# Substitutions in an antibody Fv directed at the Pescadillo BRCT domain

An aspartate, set between a histidine and a glutamine in a lysine-bearing loop, marked the site examined on the BRCT domain of the Pescadillo homolog from Leishmania major. All structures and effects on binding were computed predictions, presumably reasonable estimates, and none was measured.

Target sequence: KVRELFRGLTFFISREVPAKHFALVINACGGRVATDYVPSNITHVVVDRPALPPGMKKHDQLEYVQPQYIFDCLNARLVLPVTGYRI

Starting Fv: VH: QVQLVQSGAEVKKPGSSVKVSCKASGYTFTDYSISWVRQAPGQGLEYLGIIEPGDGDTNYNEKFKGRVTITADKSTSTAYMELSSLRSEDTAVYYCARRGDGGDSVFNPLAVWGQGTMVTVSS VL: DVVMTQSPLSLPVTLGQPASISCRSSQSIEDSNYNSFLYWFQQRPGQSPRRLIYKISNLDSGVPDRFSGSGSGTDFTLKISRVEAEDVGVYYCMQKRGFTFTFGQGTKLEIK

Computed backbone of the complex, before any changes:
Amino acid sequence: KVRELFRGLTFFISREVPAKHFALVINACGGRVATDYVPSNITHVVVDRPALPPGMKKHDQLEYVQPQYIFDCLNARLVLPVTGYRI
Amino acid sequence: QVQLVQSGAEVKKPGSSVKVSCKASGYTFTDYSISWVRQAPGQGLEYLGIIEPGDGDTNYNEKFKGRVTITADKSTSTAYMELSSLRSEDTAVYYCARRGDGGDSVFNPLAVWGQGTMVTVSS
Amino acid sequence: DVVMTQSPLSLPVTLGQPASISCRSSQSIEDSNYNSFLYWFQQRPGQSPRRLIYKISNLDSGVPDRFSGSGSGTDFTLKISRVEAEDVGVYYCMQKRGFTFTFGQGTKLEIK
């Protein structure tokens, strides 16, 4: 149940985010973690700053969320609406 | 109410170009991508491409790359699709469509559709 | 290239009876190299397409609960538990794979 929470979701973790911890949680919940920023291959970008990193082009079809989103989804046992977590 | 209103029907000769408009209302135009899809008579749906109106960034179906140009005018909240070097096979109804509202835009394509624009290519 | 294959292409149904439409993809939606999802659309005669189902099984707002979607991997099904006259039209499955949308060829539902 929780082990499939992020099934079908692919996260790219920005460099300023503690990648190992978030990757472990994402993988344990059935999600994927991308190693490169290739927008056609990802669904969510985890960013812990008020704006996107230099050189990272925003795409309307992706969600750009604070790291807190991942833990709040886990705590709720539900993929929450991203409203309120967007950067 | 969110609406996408398209320009009227067109009759074109082979080798010419057509430019179809899609006027958006009821929402902030630059916050939502606009996709273009066509449907030849009696046939299925075929994706052409998408534009992000805020910065004008586009992505095209490889089949149409080089012939299709999608643009947006922020001042009039209008997206455009131009198809060049027209052939009889391009006879179709052309639709614009917007992603839906919701917490997860990655899951929410093609939720709101324009009424369609018939483009007929004949000599 | 993704190919979406629908079956049947023509589906005559008696009012009040169930209907089932299959959709098969040449590329699994669980392919780890792409964000991919499956959708269903309805097009009534003379109208624009209308999205019915997003993300395999979620009904859009205003869609009657007699519609349901299921499936995984490469095989998907749209079901109508009891067909009504307003259900006449063509039904399309679609896979979103990255930024690309690929439609099936359509299934025409008619009342016999």

Binder residues carry the prefix HC (heavy chain) or LC (light chain), and unprefixed residues belong to the target. Numbering is sequential along each chain.

In the starting model, the aspartate, Asp60, was held by HC Ser33, HC Glu52 and HC Arg99, while the light chain lay against the stretch from Pro39 to Thr43. Each trial modified the best design so far, termed the reference, and was compared with it.

## Trial 1: HC glutamate 52 to aspartate, LC lysine 96 to arginine

As far as predicted binding went, this pair was detrimental. HC Glu52 had rested against His59 and hydrogen-bonded to the Asp60 backbone, whereas LC Lys96 had only grazed Gln61. A shorter acid may not reach as well, but the variant could not be placed reliably and was set aside.

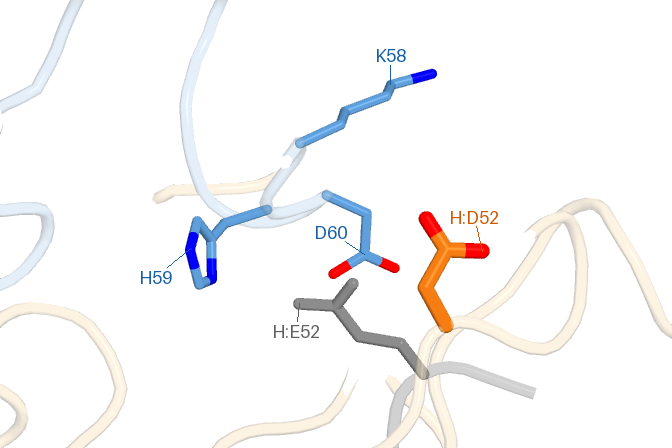
HC glutamate 52 to aspartate near His59 and Asp60, with the old side chain gray, the new one orange and target residues blue. In every panel, a dashed line is a polar contact in that particular model; the text counts only contacts that most of the models share.

## Trial 2: HC tyrosine 32 to lysine, LC phenylalanines 37 and 99 to asparagine

These substitutions sent modelled binding down, and the reference stood. LC Phe99 had lain against Pro39, His59, Gln61 and Leu62, and LC Phe37 against Thr43, while HC Tyr32 was peripheral. No dependable complex emerged; small amides probably covered these surfaces less well than aromatic rings.

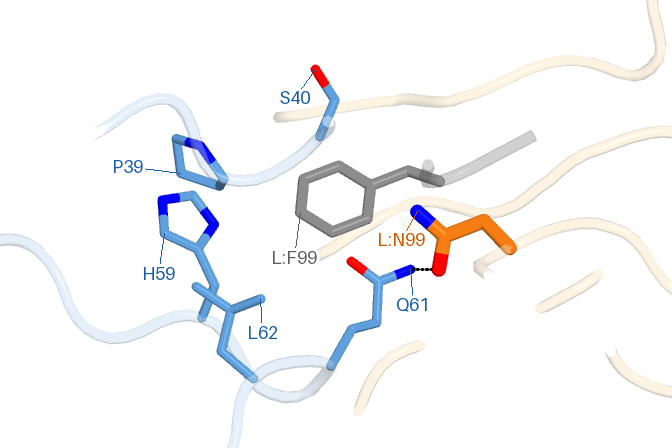
LC phenylalanine 99 to asparagine among Pro39, His59, Gln61 and Leu62.

## Trial 3: HC glycine 54 to aspartate, LC asparagine 35 to proline

The predicted outcome was a large gain, and both substitutions entered the reference. LC Pro35 gave up a hydrogen bond to the Ile42 backbone but packed against Asn41 as well as Ile42 and Thr43, and LC Phe37 reached Leu9. Proline may have stiffened CDR-L1 in a complementary shape. HC position 54 made no lasting contact in either form, although an indirect contribution remained possible.

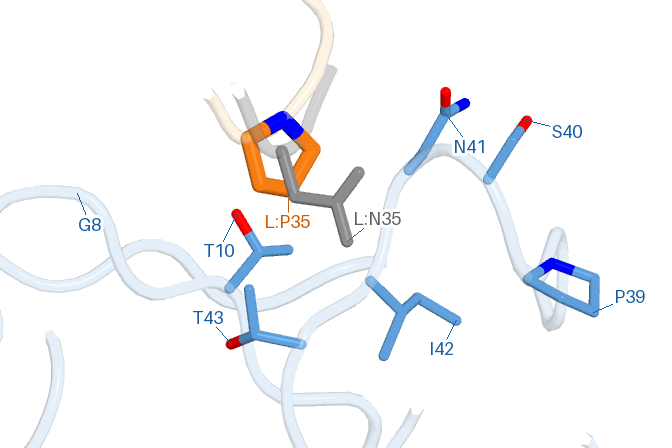
LC asparagine 35 to proline beside Asn41, Ile42 and Thr43.

## Trial 4: HC serine 33 to alanine, LC proline 35 to glutamine, LC phenylalanine 37 to asparagine

For expected binding, this set was strongly detrimental and was dropped. Alanine lacked the hydroxyl through which HC Ser33 had bonded to Asp60, and the LC substitutions removed rings that had covered Leu9 and Asn41 to Thr43. Without a trustworthy pose, the loss could not be apportioned.

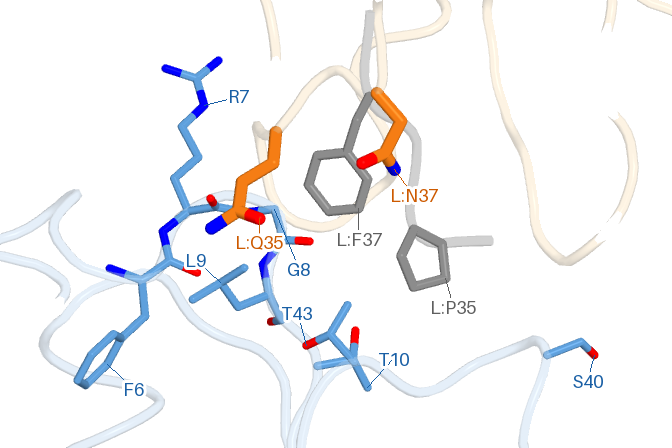
LC proline 35 to glutamine and LC phenylalanine 37 to asparagine, laid onto the reference pose near Leu9 and Thr43.

## Trial 5: HC aspartate 55 to serine, HC arginine 99 to tyrosine, LC phenylalanine 99 to tyrosine

Computed binding fell far below that of the reference, which was retained. The substitutions removed the charges pairing HC Asp55 with Lys57 and HC Arg99 with Asp60, and added a hydroxyl to a well-packed LC ring. Lost salt bridges were a plausible cause, though the variant's placement was uncertain.

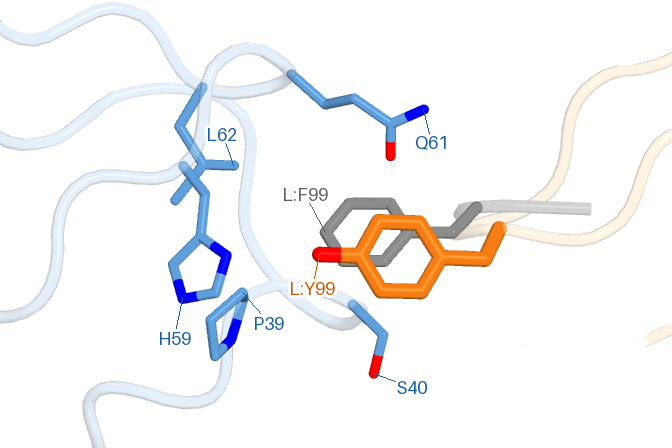
LC phenylalanine 99 to tyrosine among Pro39, His59, Gln61 and Leu62.

## Trial 6: HC arginine 99 to alanine, LC phenylalanine 101 to leucine

The modelled result was a large loss, and neither substitution was kept. Alanine could reproduce neither the salt bridge nor the packing of HC Arg99 against Asp60, while LC Phe101 had merely brushed Gln61. This suggested that Asp60 needed a countercharge, but no reliable structure was obtained.

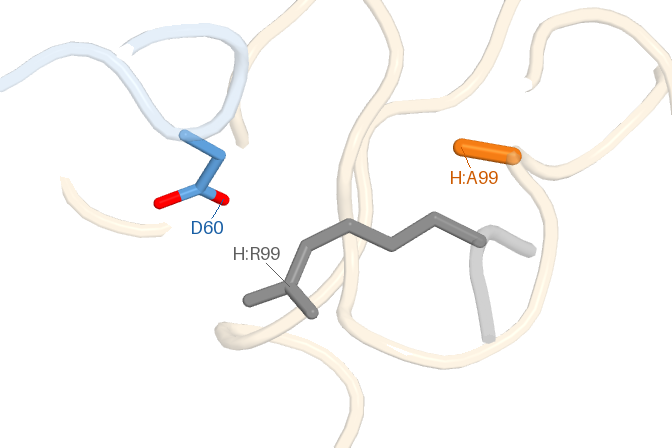
HC arginine 99 to alanine opposite Asp60.

## Trial 7: HC aspartate 104 to lysine, LC proline 35 to leucine

In terms of predicted binding, this pair was highly detrimental and was discarded. HC Asp104 had sat near the like-charged Glu63, so lysine might have seemed suitable, but the aspartate had also bonded to His44 and touched Val82. Leucine meanwhile removed proline's constraint on CDR-L1. The pose was unresolved, and either change could have been responsible.

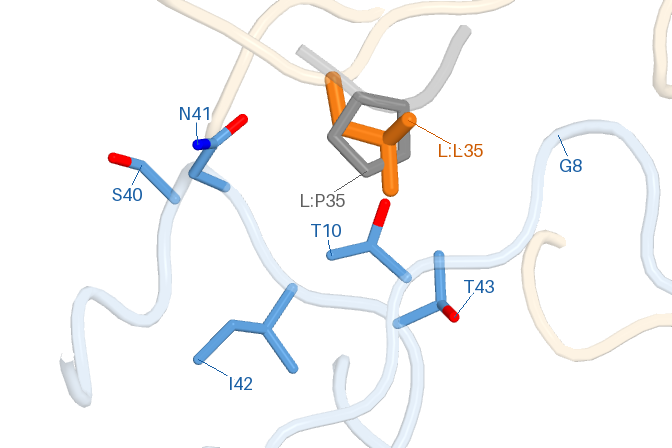
LC proline 35 to leucine beside Asn41, Ile42 and Thr43.

## Trial 8: HC aspartate 31 to isoleucine, LC glutamate 30 to tyrosine, LC tyrosine 34 to phenylalanine

Expected binding went up, and this variant became the reference. LC Tyr30 still lay against Arg7, exchanging the salt bridge there for a hydrogen bond from its own backbone to Arg32. LC Phe34 kept Ser40 but lost Asn41, and HC position 31 stayed marginal. These exchanges did not clearly explain the gain.

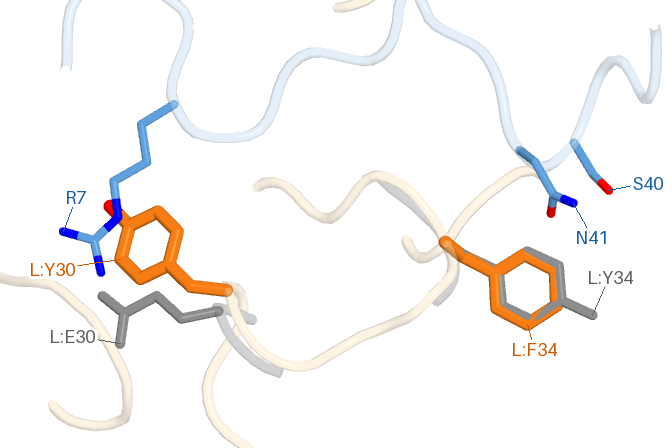
LC glutamate 30 to tyrosine and LC tyrosine 34 to phenylalanine, with Arg7, Ser40 and Asn41.

## Trial 9: HC aspartate 57 to lysine, HC phenylalanine 107 to tyrosine, LC serine 32 to arginine

Against the reference, which stayed in place, the computed outcome was a heavy loss. HC Asp57 had paired with Lys57, HC Phe107 had covered Leu9, and the LC Ser32 backbone had bonded to Arg32. No credible pose was found, but cations facing basic residues and a hydroxyl beside a leucine were all possible liabilities.

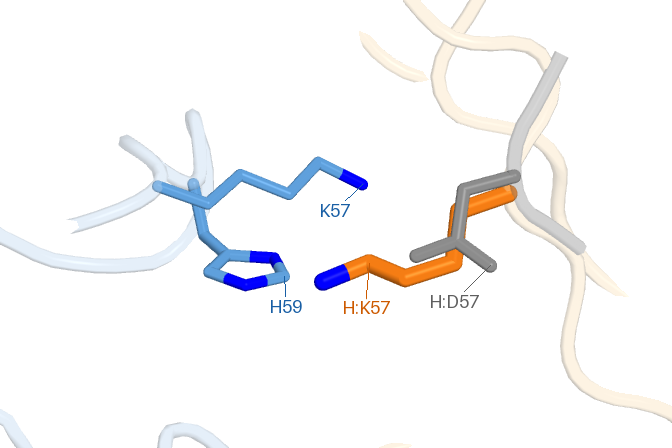
HC aspartate 57 to lysine, laid onto the reference pose near Lys57 and His59.

## Trial 10: HC aspartate 104 to isoleucine, LC tyrosine 30 to glutamate

As far as modelled binding went, this pair was severely detrimental and was not retained. HC Ile104 lost the aspartate's hydrogen bond to the Val82 backbone and made only glancing contacts, while HC Gly103 released Arg86. LC Glu30 regained the Arg7 salt bridge, but backbone bonds from CDR-L1 to Arg32 disappeared. Both loops may have been less well anchored.

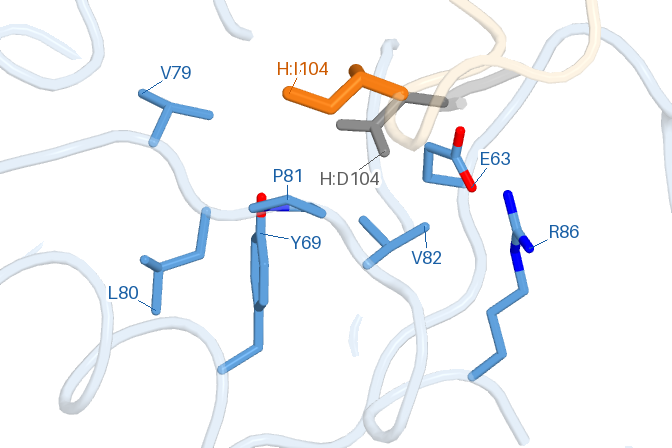
HC aspartate 104 to isoleucine near Glu63, Val82 and Arg86.

## Trial 11: HC isoleucine 31 to aspartate, HC serine 105 to lysine, LC phenylalanine 34 to valine

Predicted binding rose, and all three substitutions passed into the reference. HC Lys105 gave up the serine's side-chain hydrogen bonds but kept its backbone bond and packing with Glu63, and HC Glu52 settled against Asp60. HC Asp31 and LC Val34 scarcely met the target. A positive charge near Glu63 may have helped, although no salt bridge appeared and the lysine was not introduced alone.

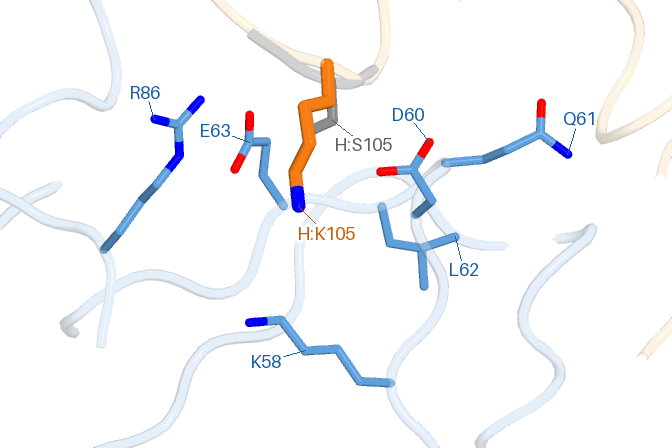
HC serine 105 to lysine near Asp60, Glu63 and Arg86.

## Trial 12: HC tyrosine 32 to asparagine, LC asparagine 33 to tryptophan, LC phenylalanine 99 to asparagine

The expected outcome was a large loss, leaving the reference unchanged. LC Asn99 bonded to Gln61 but no longer covered Pro39, His59 or Leu62, and LC Trp33 forfeited a hydrogen bond to Arg32. HC position 32 remained peripheral. In keeping with trial 2, an amide seemed a poor replacement for aromatic packing.

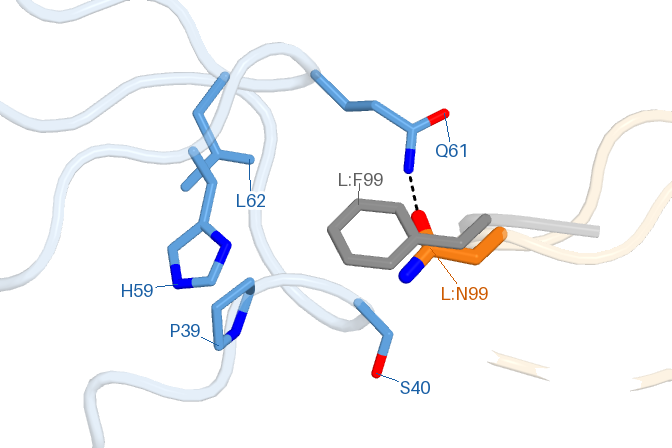
LC phenylalanine 99 to asparagine beside Pro39, Ser40 and Gln61.

## Trial 13: HC lysine 105 to tyrosine, LC tyrosine 30 to glutamate, LC asparagine 33 to aspartate

For computed binding, this set was detrimental and was rejected. HC Tyr105 held Glu63 and reached Arg86, LC Glu30 stayed against Arg7, and LC Asp33 left Arg32. Despite new hydrogen bonds elsewhere, HC Ser33 and HC Ile50 lost packing against Asp60 and Gln61, and HC Glu52 lost its bond to the Asp60 backbone, suggesting a shifted hold on that loop.

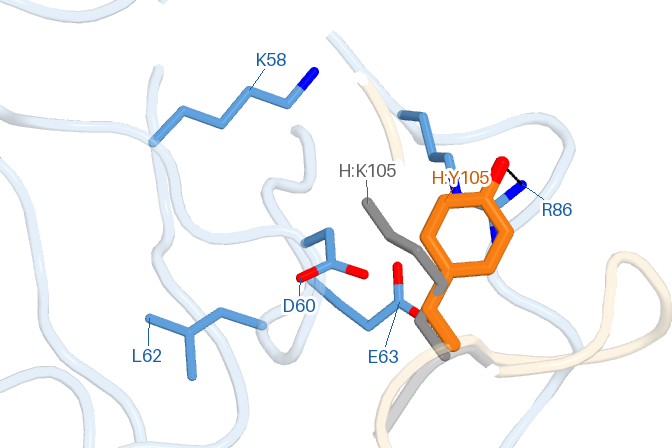
HC lysine 105 to tyrosine near Asp60, Glu63 and Arg86.

## Trial 14: HC aspartate 104 to tyrosine, LC tyrosine 30 to glutamate, LC valine 34 to proline

Modelled binding was essentially flat, so the reference was kept. HC Tyr104 left His44 and Glu63 to lie along Val79, Leu80 and Pro81, bonding to the Val79 backbone. LC Glu30 paired with Arg7, and LC Pro34 remained marginal. Unlike isoleucine in trial 10, tyrosine found substantial new contacts, which perhaps offset lost packing at Leu62 and Ile42.

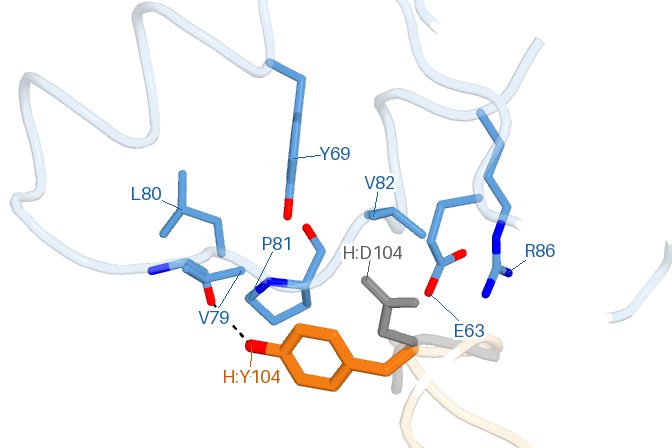
HC aspartate 104 to tyrosine near Glu63, Val79, Leu80 and Pro81.

## Trial 15: LC tyrosine 30 to glutamate, LC asparagine 33 to aspartate

The predicted outcome was a wash, and the reference stood. Packing against Arg7 and the hydrogen bond from LC position 33 to Arg32 both faded, apparently at little cost. Because trial 13 differed from this variant only by HC lysine 105 to tyrosine, its loss could be assigned to that substitution.

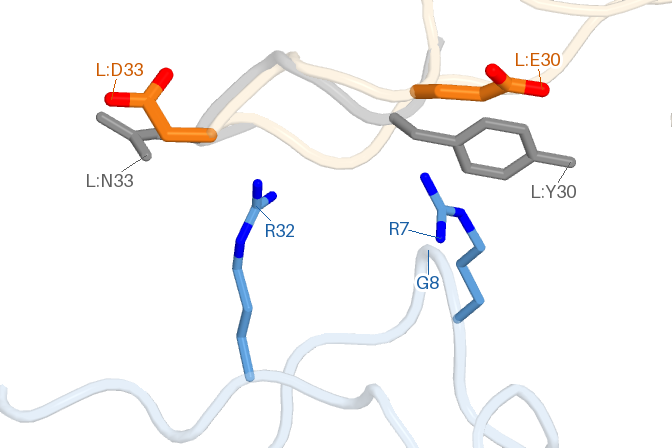
LC tyrosine 30 to glutamate and LC asparagine 33 to aspartate, with Arg7, Gly8 and Arg32.

## Trial 16: HC tyrosine 32 to arginine, HC glutamate 52 to alanine, LC serine 32 to arginine

With respect to expected binding, these substitutions were detrimental and went no further. HC Ala52 lost the glutamate's salt bridge to Lys57 and hydrogen bonds to His59 and the Asp60 backbone, and packing against Leu62 lapsed elsewhere. Both arginines preserved their predecessors' contacts, so a looser hold on the Asp60 loop seemed the likelier cause.

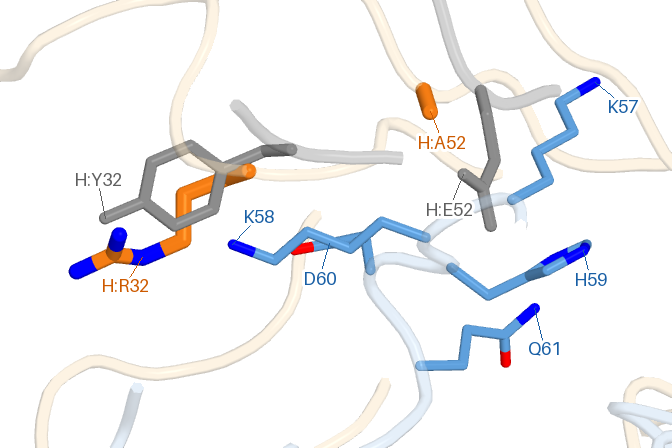
HC glutamate 52 to alanine and HC tyrosine 32 to arginine near Lys57, His59 and Asp60.

## Trial 17: HC lysine 105 to leucine, LC tyrosine 30 to glutamine, LC serine 32 to tyrosine

Computed binding dropped sharply, and the reference was retained. HC Leu105 kept the Glu63 contacts, LC Gln30 withdrew from Arg7, and LC Tyr32 added packing against Arg32. These local changes hardly explained so large a loss, but the contacts with Asp60 and Gln61 lost in trial 13 disappeared again.

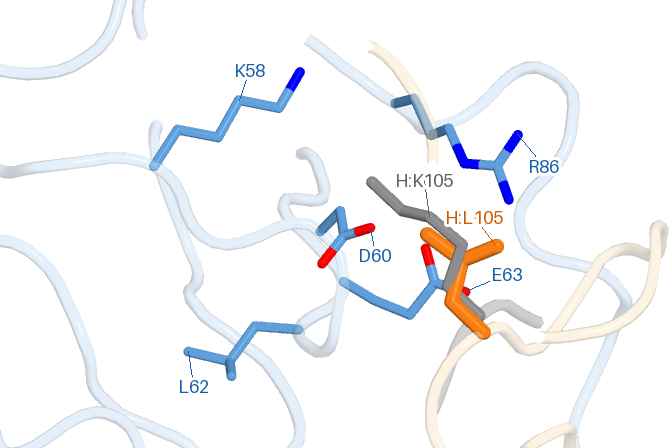
HC lysine 105 to leucine near Asp60, Leu62 and Glu63.

## Trial 18: HC isoleucine 50 to asparagine, HC glutamate 52 and HC aspartate 55 to arginine

The modelled outcome was a large loss, and the variant was dropped. Both replaced acids had paired with Lys57, which now faced the like charge of HC Arg55. HC Arg52 found the Lys58 backbone, but HC Asn50 scarcely reached Gln61, and packing around Asp60 thinned. Charge reversal probably left CDR-H2 ill suited to this basic stretch.

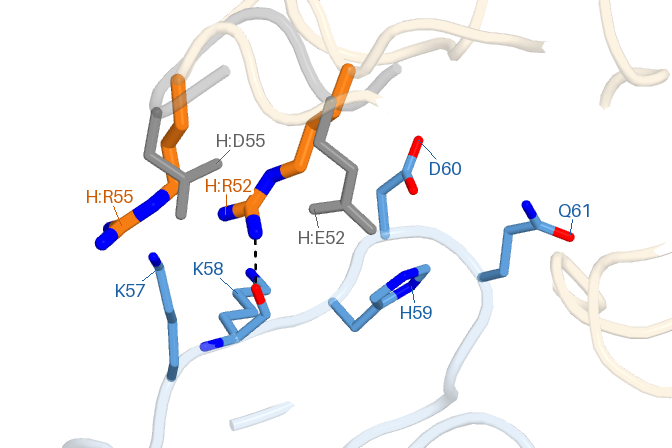
HC glutamate 52 and HC aspartate 55 to arginine beside Lys57, Lys58 and Asp60.

## Requirements of the site

The best design was that of trial 11, which was predicted with a confident interface and expected to bind far better than the start. It differed from the start by HC Asp54, HC Lys105, LC Tyr30, LC Val34 and LC Pro35.

Final Fv: VH: QVQLVQSGAEVKKPGSSVKVSCKASGYTFTDYSISWVRQAPGQGLEYLGIIEPDDGDTNYNEKFKGRVTITADKSTSTAYMELSSLRSEDTAVYYCARRGDGGDKVFNPLAVWGQGTMVTVSS VL: DVVMTQSPLSLPVTLGQPASISCRSSQSIYDSNVPSFLYWFQQRPGQSPRRLIYKISNLDSGVPDRFSGSGSGTDFTLKISRVEAEDVGVYYCMQKRGFTFTFGQGTKLEIK

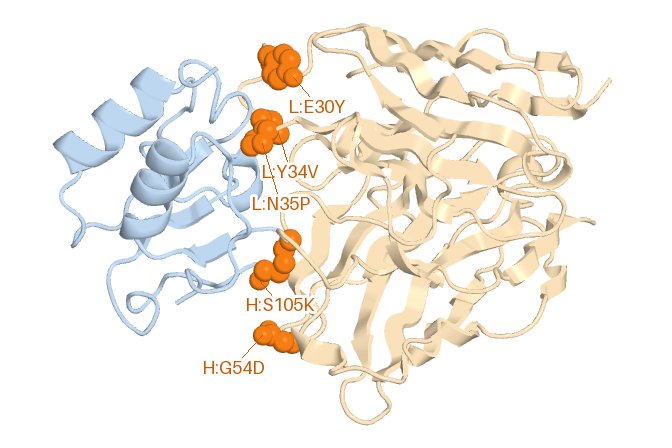
The final complex, with the target pale blue, the binder pale orange and side chains differing from the start as orange spheres.

Although grouped substitutions left most individual roles inferred, the predictions favored charge complementarity along the loop from Lys57 to Asp60. Acids at HC positions 52, 55 and 57 faced Lys57, while the hydroxyl of HC Ser33 and the charge of HC Arg99 held Asp60. Beside Glu63, lysine was preferred to tyrosine at HC position 105. On the neighbouring surface the predictions favored rings: LC Phe99 against Pro39 and Leu62, LC Pro35 against Asn41 to Thr43, and LC Phe37 and HC Phe107 over Leu9.

LC positions 30, 33 and 34 tolerated some variation, and HC position 104 appeared to accept aspartate or tyrosine, each able to hydrogen-bond to the target. The predictions argued against placing positive charge opposite Lys57, leaving Asp60 without its partners, or exchanging the packing rings for small polar or flexible side chains.